# Substitutions in an antibody Fv against an HMA domain-containing protein

The target was an HMA domain-containing protein, with this sequence: MKKRILIEGMSCNHCVNHVKEALSELNGVSNVEVNLAAKYAVIETKDDIKDEDIRFVIDDAGYEVTEIQEV

The starting Fv, numbered sequentially along each chain, was: VH: QVQLVQSGAEVKKPGSSVKVSCKASGYSKYLGGISWVRQAPGQGLEWIGGIRSYKGTANYNAKFQGRVTITVDKSTTTAYMELSSLRSEDTAVYFCARERGSDAGIVFTVWGQGTTVTVSS VL: DIQMTQSPSSLSASVGDRVTITCKASQSIDDELAWYQQKPGKAPKFLIYAADNLESGVPDRFSGSGSGTDFTLTISSLQPEDFATYFCQQAYTDLPTFGQGTKLEIK

Folding the sequences together gives this model.
Amino acid sequence: MKKRILIEGMSCNHCVNHVKEALSELNGVSNVEVNLAAKYAVIETKDDIKDEDIRFVIDDAGYEVTEIQEV
Amino acid sequence: QVQLVQSGAEVKKPGSSVKVSCKASGYSKYLGGISWVRQAPGQGLEWIGGIRSYKGTANYNAKFQGRVTITVDKSTTTAYMELSSLRSEDTAVYFCARERGSDAGIVFTVWGQGTTVTVSS
Amino acid sequence: DIQMTQSPSSLSASVGDRVTITCKASQSIDDELAWYQQKPGKAPKFLIYAADNLESGVPDRFSGSGSGTDFTLTISSLQPEDFATYFCQQAYTDLPTFGQGTKLEIK
């Protein structure tokens, strides 16, 4: 399944790597793509990942989740 | 807005250990990524290490590797830094700070009030 | 390790003055420089990231510039609350390093 994660605070190209690393801490995530210009990430996962865990790891990186969408 | 509140001042003898706490307060549900930075009297700032709170993964300045342990308790939104084998040169104010990613590195967006650690005979 | 060197070490100025503090990196750090303000007995306060971006809530009399190895912090019209020590910090590598500080004192 895929989830789109809208993220505030990504202000530089290198923030992409921090977001990718943070989301990769989540168990069952197989792919992470980040779109800096549109301020979202997309994760692919085998398991249903809790929104709370997504918010937690993005907060660890110093950014803020504004919305999580199933796609 | 998150606030970081640290434990009180400590006076220690050489060879002992110190453990400083850093607790998120206010309305924050999350502690965040936390770094520890120290400042010796009249000196600049020195990064000790940091921790990502979700899995408790810590990384350290090599200068402190082997003497420092950084941990987190997610249930109390508290991070800890323990420094062992204390020497007089470890006398400093120890700060915790919330991390924000920037390039390959980090910046420090919110700081605790500091904990004075004095190491003396 | 990337060494950060600030100048001057201390500076005396009056309210209303324009001041400039410099920070030099021992190698290129692109634009990955932050500035902090610290008052005596207090924690540092985050001011500027990526050389020239003001953090939310920082007065617009503060500005930063530079890239590569040479960076400046400018305060366009000093206020009484601006007398403090200022530190630069590189965020280019995974080992954060700070300048030694510049103490800004009231004349």

All structures and binding effects here came from computation rather than measurement.

## 1. Heavy-chain Lys29His + Gly32Arg

In CDR-H1, heavy-chain Lys29 rested against target Glu52, while Gly32 grazed target Asp59 and Asp60. Lys29His + Gly32Arg was predicted to weaken binding greatly, so the starting design remained the running best.

No reliable bound structure emerged. Arginine might seem a natural partner for the aspartates, but there may have been no room for it. This design alone could not separate the substitutions.

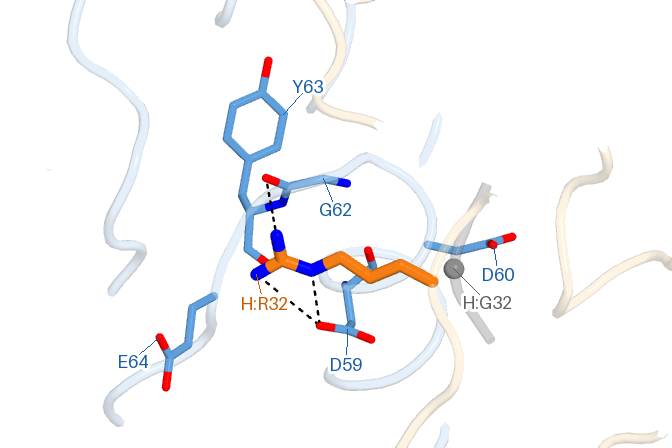
Heavy-chain Gly32Arg near target Asp59, Asp60 and Tyr63, with the old side chain gray, the new one orange and target residues blue. These views use one predicted model apiece and draw its polar contacts as dashes; the description keeps to bonds found in a majority of the models.

## 2. Heavy-chain Ser53Leu + Gly101Met

Heavy-chain Ser53, in CDR-H2, touched target Phe56 and hydrogen-bonded through its backbone to target Asp60. In CDR-H3, the heavy-chain Gly101 backbone bonded to target Ala61 and Tyr63. With Ser53Leu + Gly101Met, predicted binding fell far below that of the running best.

The complex could not be modelled with confidence. Both original residues brought their backbones close to the target, so either larger side chain could have obstructed that approach.

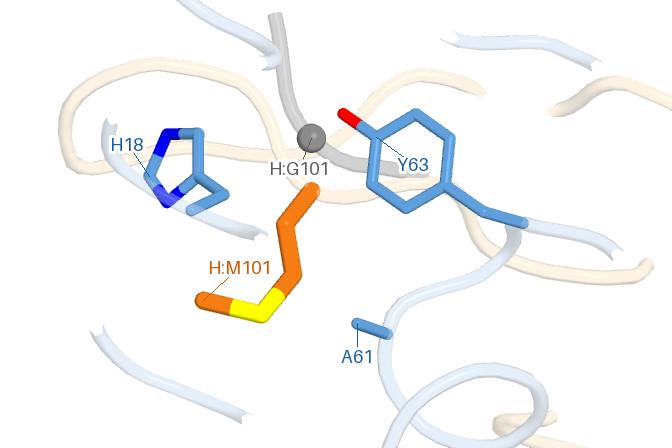
Heavy-chain Gly101Met with target His18, Ala61 and Tyr63.

## 3. Heavy-chain Arg52Met

Heavy-chain Arg52, in CDR-H2, formed a salt bridge with target Glu25, hydrogen-bonded to the target Val57 backbone and lay against target Ala22 and Asp60. The Arg52Met form was expected to grip the target less tightly and was set aside.

Methionine kept only the Asp60 contact, and heavy-chain Tyr54 lost touch with target Glu25. A new hydrogen bond from light-chain Asp31 to target His14 apparently did not compensate. Methionine is long and flexible but lacks the charge that probably suited this acidic patch.

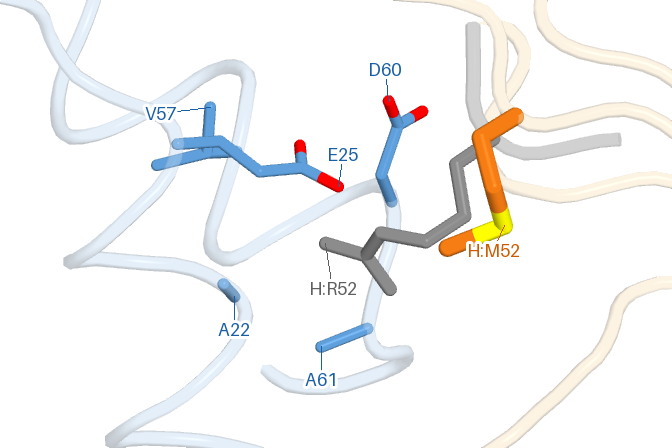
Heavy-chain Arg52Met with target Ala22, Glu25, Val57 and Asp60.

## 4. Heavy-chain Tyr30Thr

Heavy-chain Tyr30, in CDR-H1, lay across Arg55, Phe56 and Asp59 on a target helix. For predicted binding, Tyr30Thr was strongly detrimental, and it was dropped.

The binder's placement became uncertain. A short, branched threonine probably could not cover the stretch of helix that the aromatic ring had spanned.

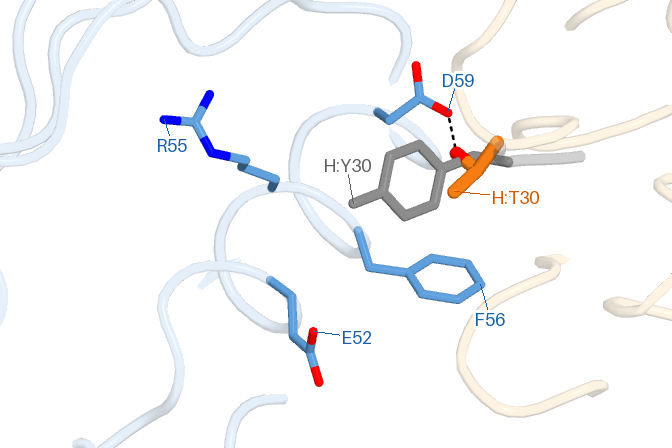
Heavy-chain Tyr30Thr with target Glu52, Arg55, Phe56 and Asp59.

## 5. Heavy-chain Arg52Ile

Arg52Ile put a branched hydrocarbon in place of the heavy-chain arginine that paired with target Glu25. It weakened computed binding, leaving the running best unchanged.

Isoleucine touched only target Asp60. Heavy-chain Tyr54 lost its packing against target Glu25, and heavy-chain Lys55 its hydrogen bond to that residue. Heavy-chain Asp103 traded a bond to target His18 for one to Asn17, and light-chain Asp31 bonded to target His14. As with methionine, the loosened hold around Glu25 was the likely cost.

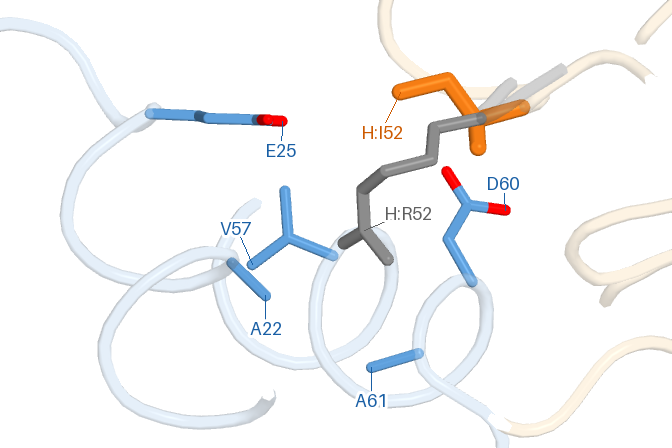
Heavy-chain Arg52Ile with target Ala22, Glu25, Val57 and Asp60.

## 6. Heavy-chain Gly101Ala

Gly101Ala added just a methyl group where the heavy-chain backbone bonded to target Ala61 and Tyr63. The design was predicted to underperform the running best and was not kept.

Alanine preserved those bonds and gained contact with target His18. However, heavy-chain Gly105 lost its backbone bond to that histidine, and heavy-chain Tyr54 parted from target Glu25. Even a methyl may have disturbed the loop's fit, so that a local gain brought losses elsewhere.

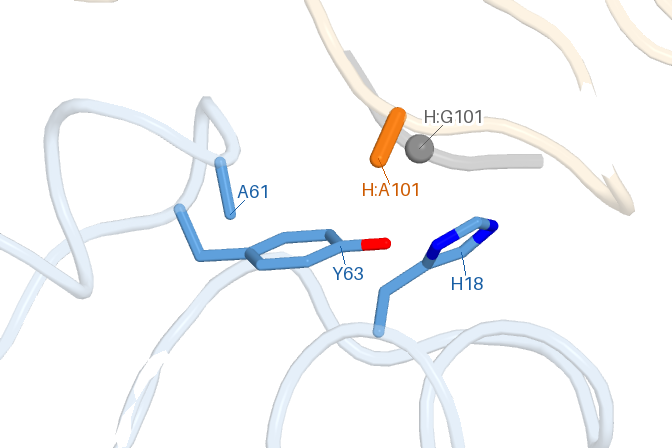
Heavy-chain Gly101Ala with target His18, Ala61 and Tyr63.

## 7. Heavy-chain Tyr54Gln

Heavy-chain Tyr54, in CDR-H2, nestled among target Glu25, Leu26, Asp53, Phe56 and Val57, with its backbone bonded to target Asp60. The Tyr54Gln form was modelled as gripping far less tightly and was discarded.

There was no trustworthy structure from which to read contacts. Flexible, polar glutamine was presumably a poor replacement for a broad ring against these partly hydrophobic surroundings.

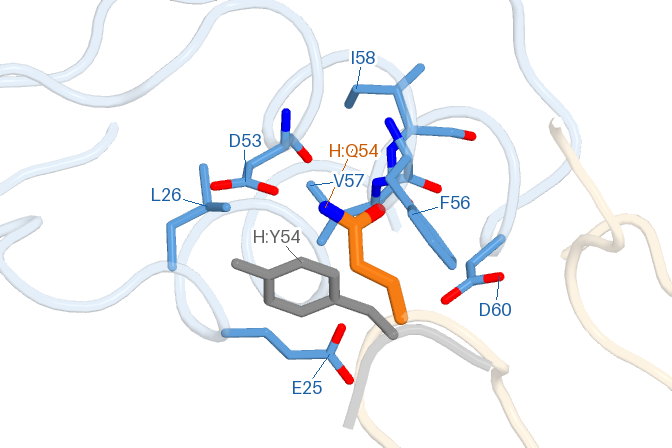
Heavy-chain Tyr54Gln, laid onto the earlier design's pose, with target Glu25, Leu26, Phe56 and Val57.

## 8. Heavy-chain Ser102Ala

Heavy-chain Ser102, in CDR-H3, only brushed target His18 and Tyr63. For predicted binding, Ser102Ala was beneficial, and this design became the running best.

The alanine backbone hydrogen-bonded to target His18. Serine has the same backbone groups, so the effect was probably indirect: removing the hydroxyl may have let the loop settle into a better bonding position.

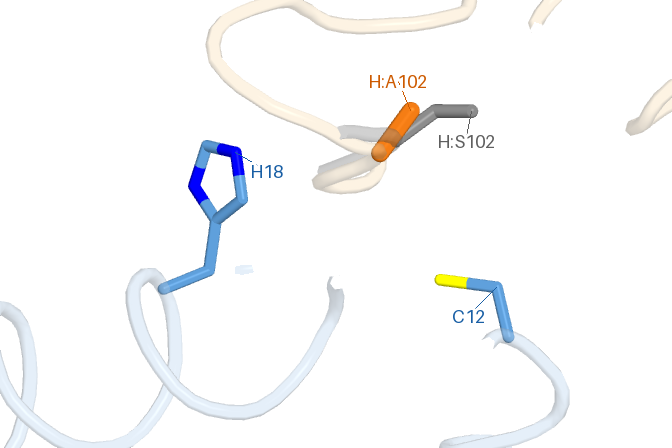
Heavy-chain Ser102Ala with target Cys12 and His18.

## 9. Heavy-chain Arg52Asn + Ser53Leu

In the running best, now carrying Ser102Ala, heavy-chain Arg52 engaged target Ala22, Glu25, Val57 and Asp60, while heavy-chain Ser53 met target Phe56 and Asp60. Arg52Asn + Ser53Leu sharply weakened predicted binding and was not carried forward.

No dependable binding arrangement was found. Loss of the salt bridge, crowding by leucine or both could have been responsible.

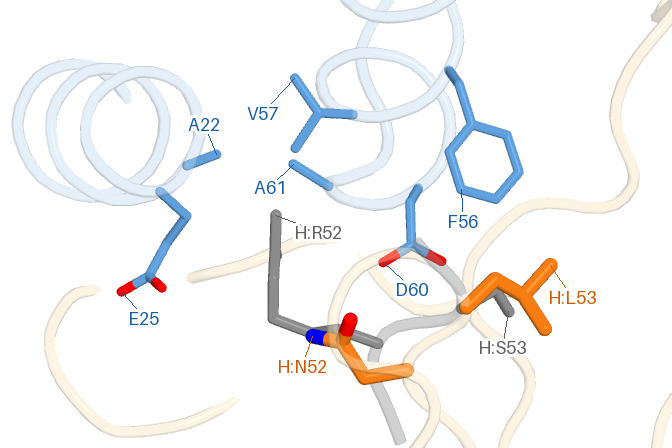
Heavy-chain Arg52Asn + Ser53Leu with target Glu25, Phe56, Val57 and Asp60.

## 10. Heavy-chain Arg52Leu

Arg52Leu replaced the heavy-chain partner of target Glu25 and the target Val57 backbone with another nonpolar residue. The design was computed to trail the running best by a wide margin.

Leucine retained only contact with target Asp60. Heavy-chain Tyr54 again left target Glu25, although the heavy-chain Gly32 backbone gained a bond to target Asp59. Methionine, isoleucine and leucine together suggested that this site needed arginine's charged, hydrogen-bonding tip. The contacts did not explain leucine's larger penalty, which was also judged against a different running best.

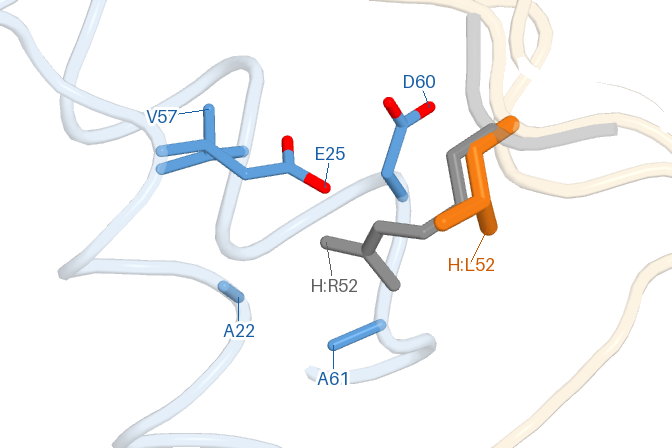
Heavy-chain Arg52Leu with target Ala22, Glu25, Val57 and Asp60.

## 11. Heavy-chain Gly32Arg

Heavy-chain Gly32, in glancing contact with target Asp59 and Asp60, was this time changed alone. The Gly32Arg form was predicted to hold the target much less tightly and was dropped.

The binder could not be placed reliably. Arginine's bulk, or the loss of a backbone shape that glycine permits, probably outweighed any charge attraction. This substitution could therefore have accounted for the result of design 1, leaving the effect of Lys29His unknown.

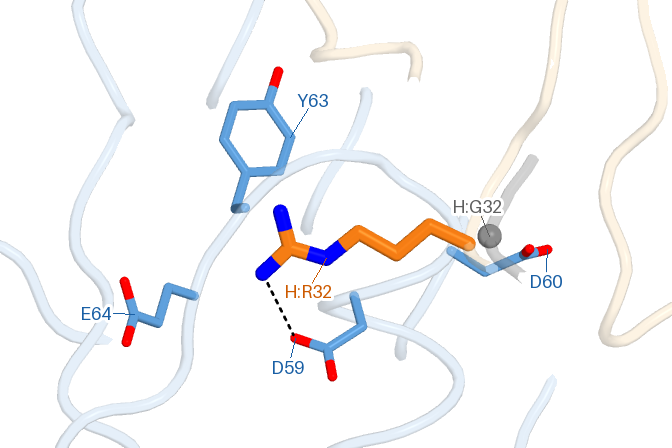
Heavy-chain Gly32Arg with target Asp59, Asp60, Tyr63 and Glu64.

## 12. Heavy-chain Gly33Arg + Ser53Thr

Heavy-chain Gly33, in CDR-H1, bonded backbone to backbone with target Asp60. Heavy-chain Ser53 also bonded to that aspartate and touched target Phe56. For modelled binding, Gly33Arg + Ser53Thr was highly detrimental, and the running best stood.

The bound geometry was unresolved. A large arginine or threonine's extra branch may have disrupted the close fit around Asp60, but neither was tested alone.

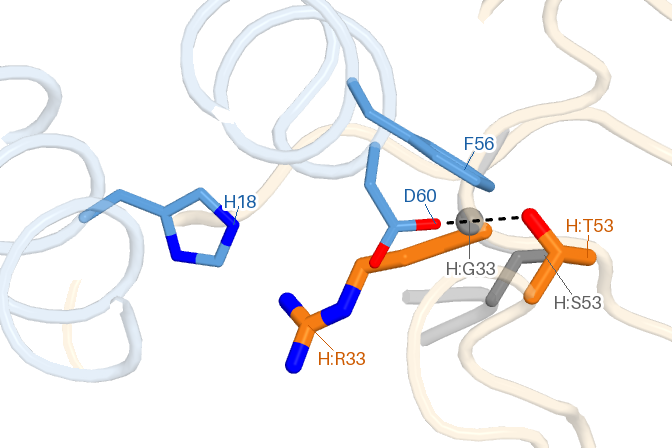
Heavy-chain Gly33Arg + Ser53Thr with target His18, Phe56 and Asp60.

## 13. Heavy-chain Gly101Pro

Gly101Pro placed proline where the heavy-chain backbone bonded to target Ala61 and Tyr63. It was predicted to weaken binding severely and was set aside.

No convincing complex resulted. Proline restricts backbone angles and has no amide hydrogen to donate. Taken with the alanine result, this suggested that the position depended on glycine's small size and conformational freedom.

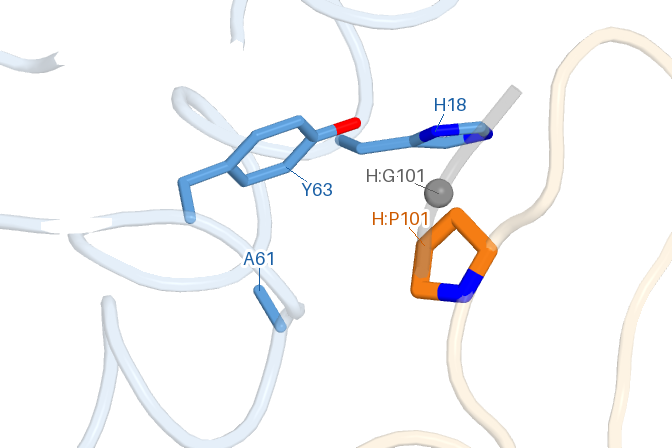
Heavy-chain Gly101Pro with target His18, Ala61 and Tyr63.

## 14. Heavy-chain Gly32Asn + Arg98Tyr

Heavy-chain Arg98, in CDR-H3, formed a salt bridge with target Asp59 and hydrogen-bonded to its backbone. Heavy-chain Gly32 skimmed target Asp59 and Asp60. With Gly32Asn + Arg98Tyr, the binder was expected to perform far below the running best.

The model was too uncertain to assign contacts. Tyrosine could not supply the salt bridge, and asparagine may have crowded the glycine site, but their separate effects remained unknown.

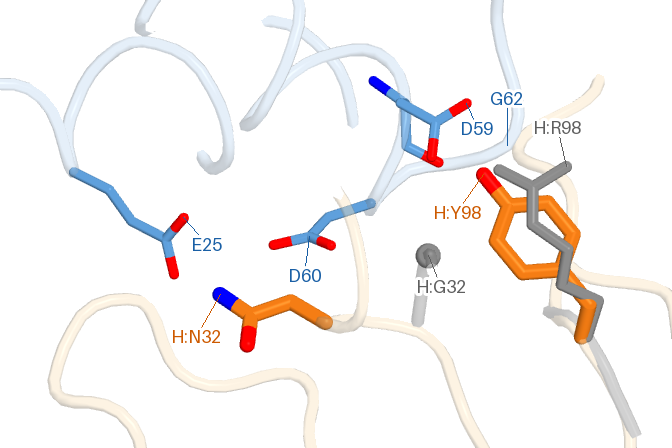
Heavy-chain Gly32Asn + Arg98Tyr, laid onto the earlier design's pose, with target Asp59, Asp60 and Gly62.

## 15. Heavy-chain Tyr54Ser

Serine replaced the heavy-chain ring that lay among target Glu25, Leu26, Asp53, Phe56 and Val57. The Tyr54Ser form had a far looser predicted grip and was not kept.

As with glutamine, the binder's position was left in doubt. Serine still offered a hydroxyl, so the missing feature was probably the ring's reach and packing surface.

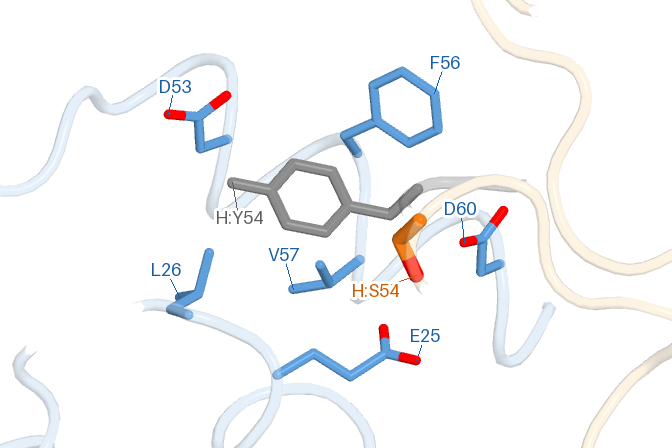
Heavy-chain Tyr54Ser, laid onto the earlier design's pose, with target Glu25, Leu26, Phe56 and Val57.

## 16. Heavy-chain Glu99Gln + light-chain Pro96Ala

Heavy-chain Glu99, in CDR-H3, lightly touched target Asp60, Ala61 and Gly62. Light-chain Pro96, in CDR-L3, had no consistent contact with the target. For predicted binding, Glu99Gln + Pro96Ala was beneficial, and both joined Ser102Ala in the running best.

Contacts at the substituted positions were unchanged. Heavy-chain Tyr30 gained a hydrogen bond to the target Glu52 backbone, while heavy-chain Arg52 lost its bond to target Val57 and its packing against target Glu25, though not the salt bridge. These shifts did not clearly explain the gain. Glutamine may have eased repulsion near target Asp60, or alanine may have adjusted the neighbouring loops, but neither could be credited alone.

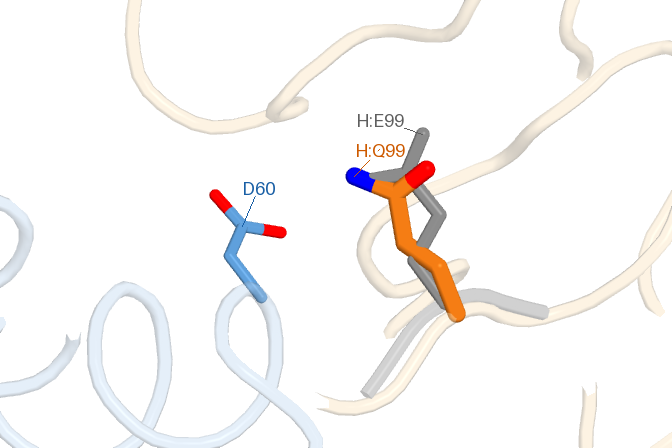
Heavy-chain Glu99Gln with target Asp60.

## 17. Heavy-chain Gly105Arg

Heavy-chain Gly105, in CDR-H3, hydrogen-bonded through its backbone to target His18. Gly105Arg greatly weakened computed binding and was discarded.

Arginine exchanged that bond for a salt bridge with target Glu21. Heavy-chain Ala102 also reached that glutamate, heavy-chain Lys29 paired with target Glu52, and light-chain Asp31 bonded to target His14. Meanwhile, heavy-chain Tyr30 and Gly101 lost their bonds to target Glu52 and Tyr63 respectively, and heavy-chain Arg100 left target Gly62. The new charge pairs probably came at the expense of the loop's close fit.

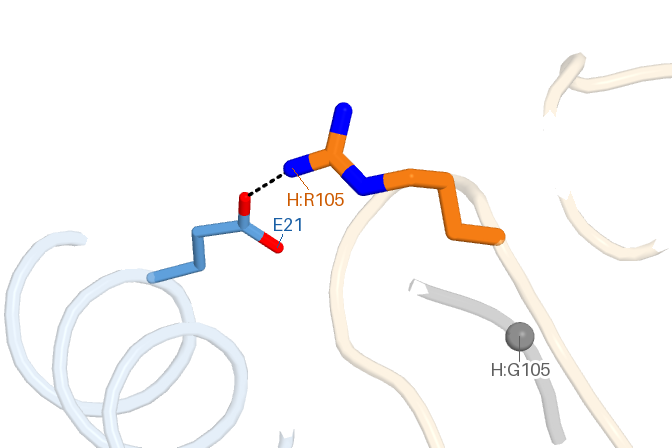
Heavy-chain Gly105Arg with target Glu21.

## The final design

The best overall was design 16, carrying heavy-chain Glu99Gln + Ser102Ala and light-chain Pro96Ala. It was predicted to bind far better than the starting Fv, with moderate confidence in the modelled interface.

Its sequence was: VH: QVQLVQSGAEVKKPGSSVKVSCKASGYSKYLGGISWVRQAPGQGLEWIGGIRSYKGTANYNAKFQGRVTITVDKSTTTAYMELSSLRSEDTAVYFCARQRGADAGIVFTVWGQGTTVTVSS VL: DIQMTQSPSSLSASVGDRVTITCKASQSIDDELAWYQQKPGKAPKFLIYAADNLESGVPDRFSGSGSGTDFTLTISSLQPEDFATYFCQQAYTDLATFGQGTKLEIK

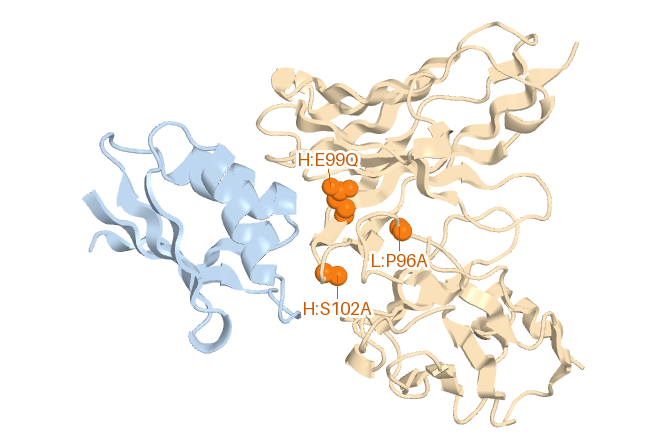
The whole final complex, with the target pale blue, the binder pale orange and side chains that differ from the start as orange spheres.

## What this target wants from a binder

The predictions favored an interface carried almost entirely by the heavy chain, with arginines positioned against acidic helices. In the final design, heavy-chain Arg52 paired with target Glu21 and Glu25, and every uncharged replacement tried there had fared worse. Heavy-chain Arg98 paired with target Asp59, although its contribution was never isolated. Aromatic side chains were favored at heavy-chain Tyr30 and Tyr54, which both met target Phe56.

Where backbones approached closely, the predictions favored small residues: glycine at heavy-chain positions 32, 101 and 105, and alanine at 102. Keeping heavy-chain Gly33 and Ser53 beside target Asp60 was supported only by paired substitutions, as was adopting neutral heavy-chain Gln99 with light-chain Ala96.

The predictions argued against trading these tyrosines for smaller polar residues, removing the charge at heavy-chain position 52, or adding bulk or rigidity at the interface glycines. Even on this acidic surface, extra arginines were disfavored at the glycine sites tested, where fit appeared to matter more than added charge.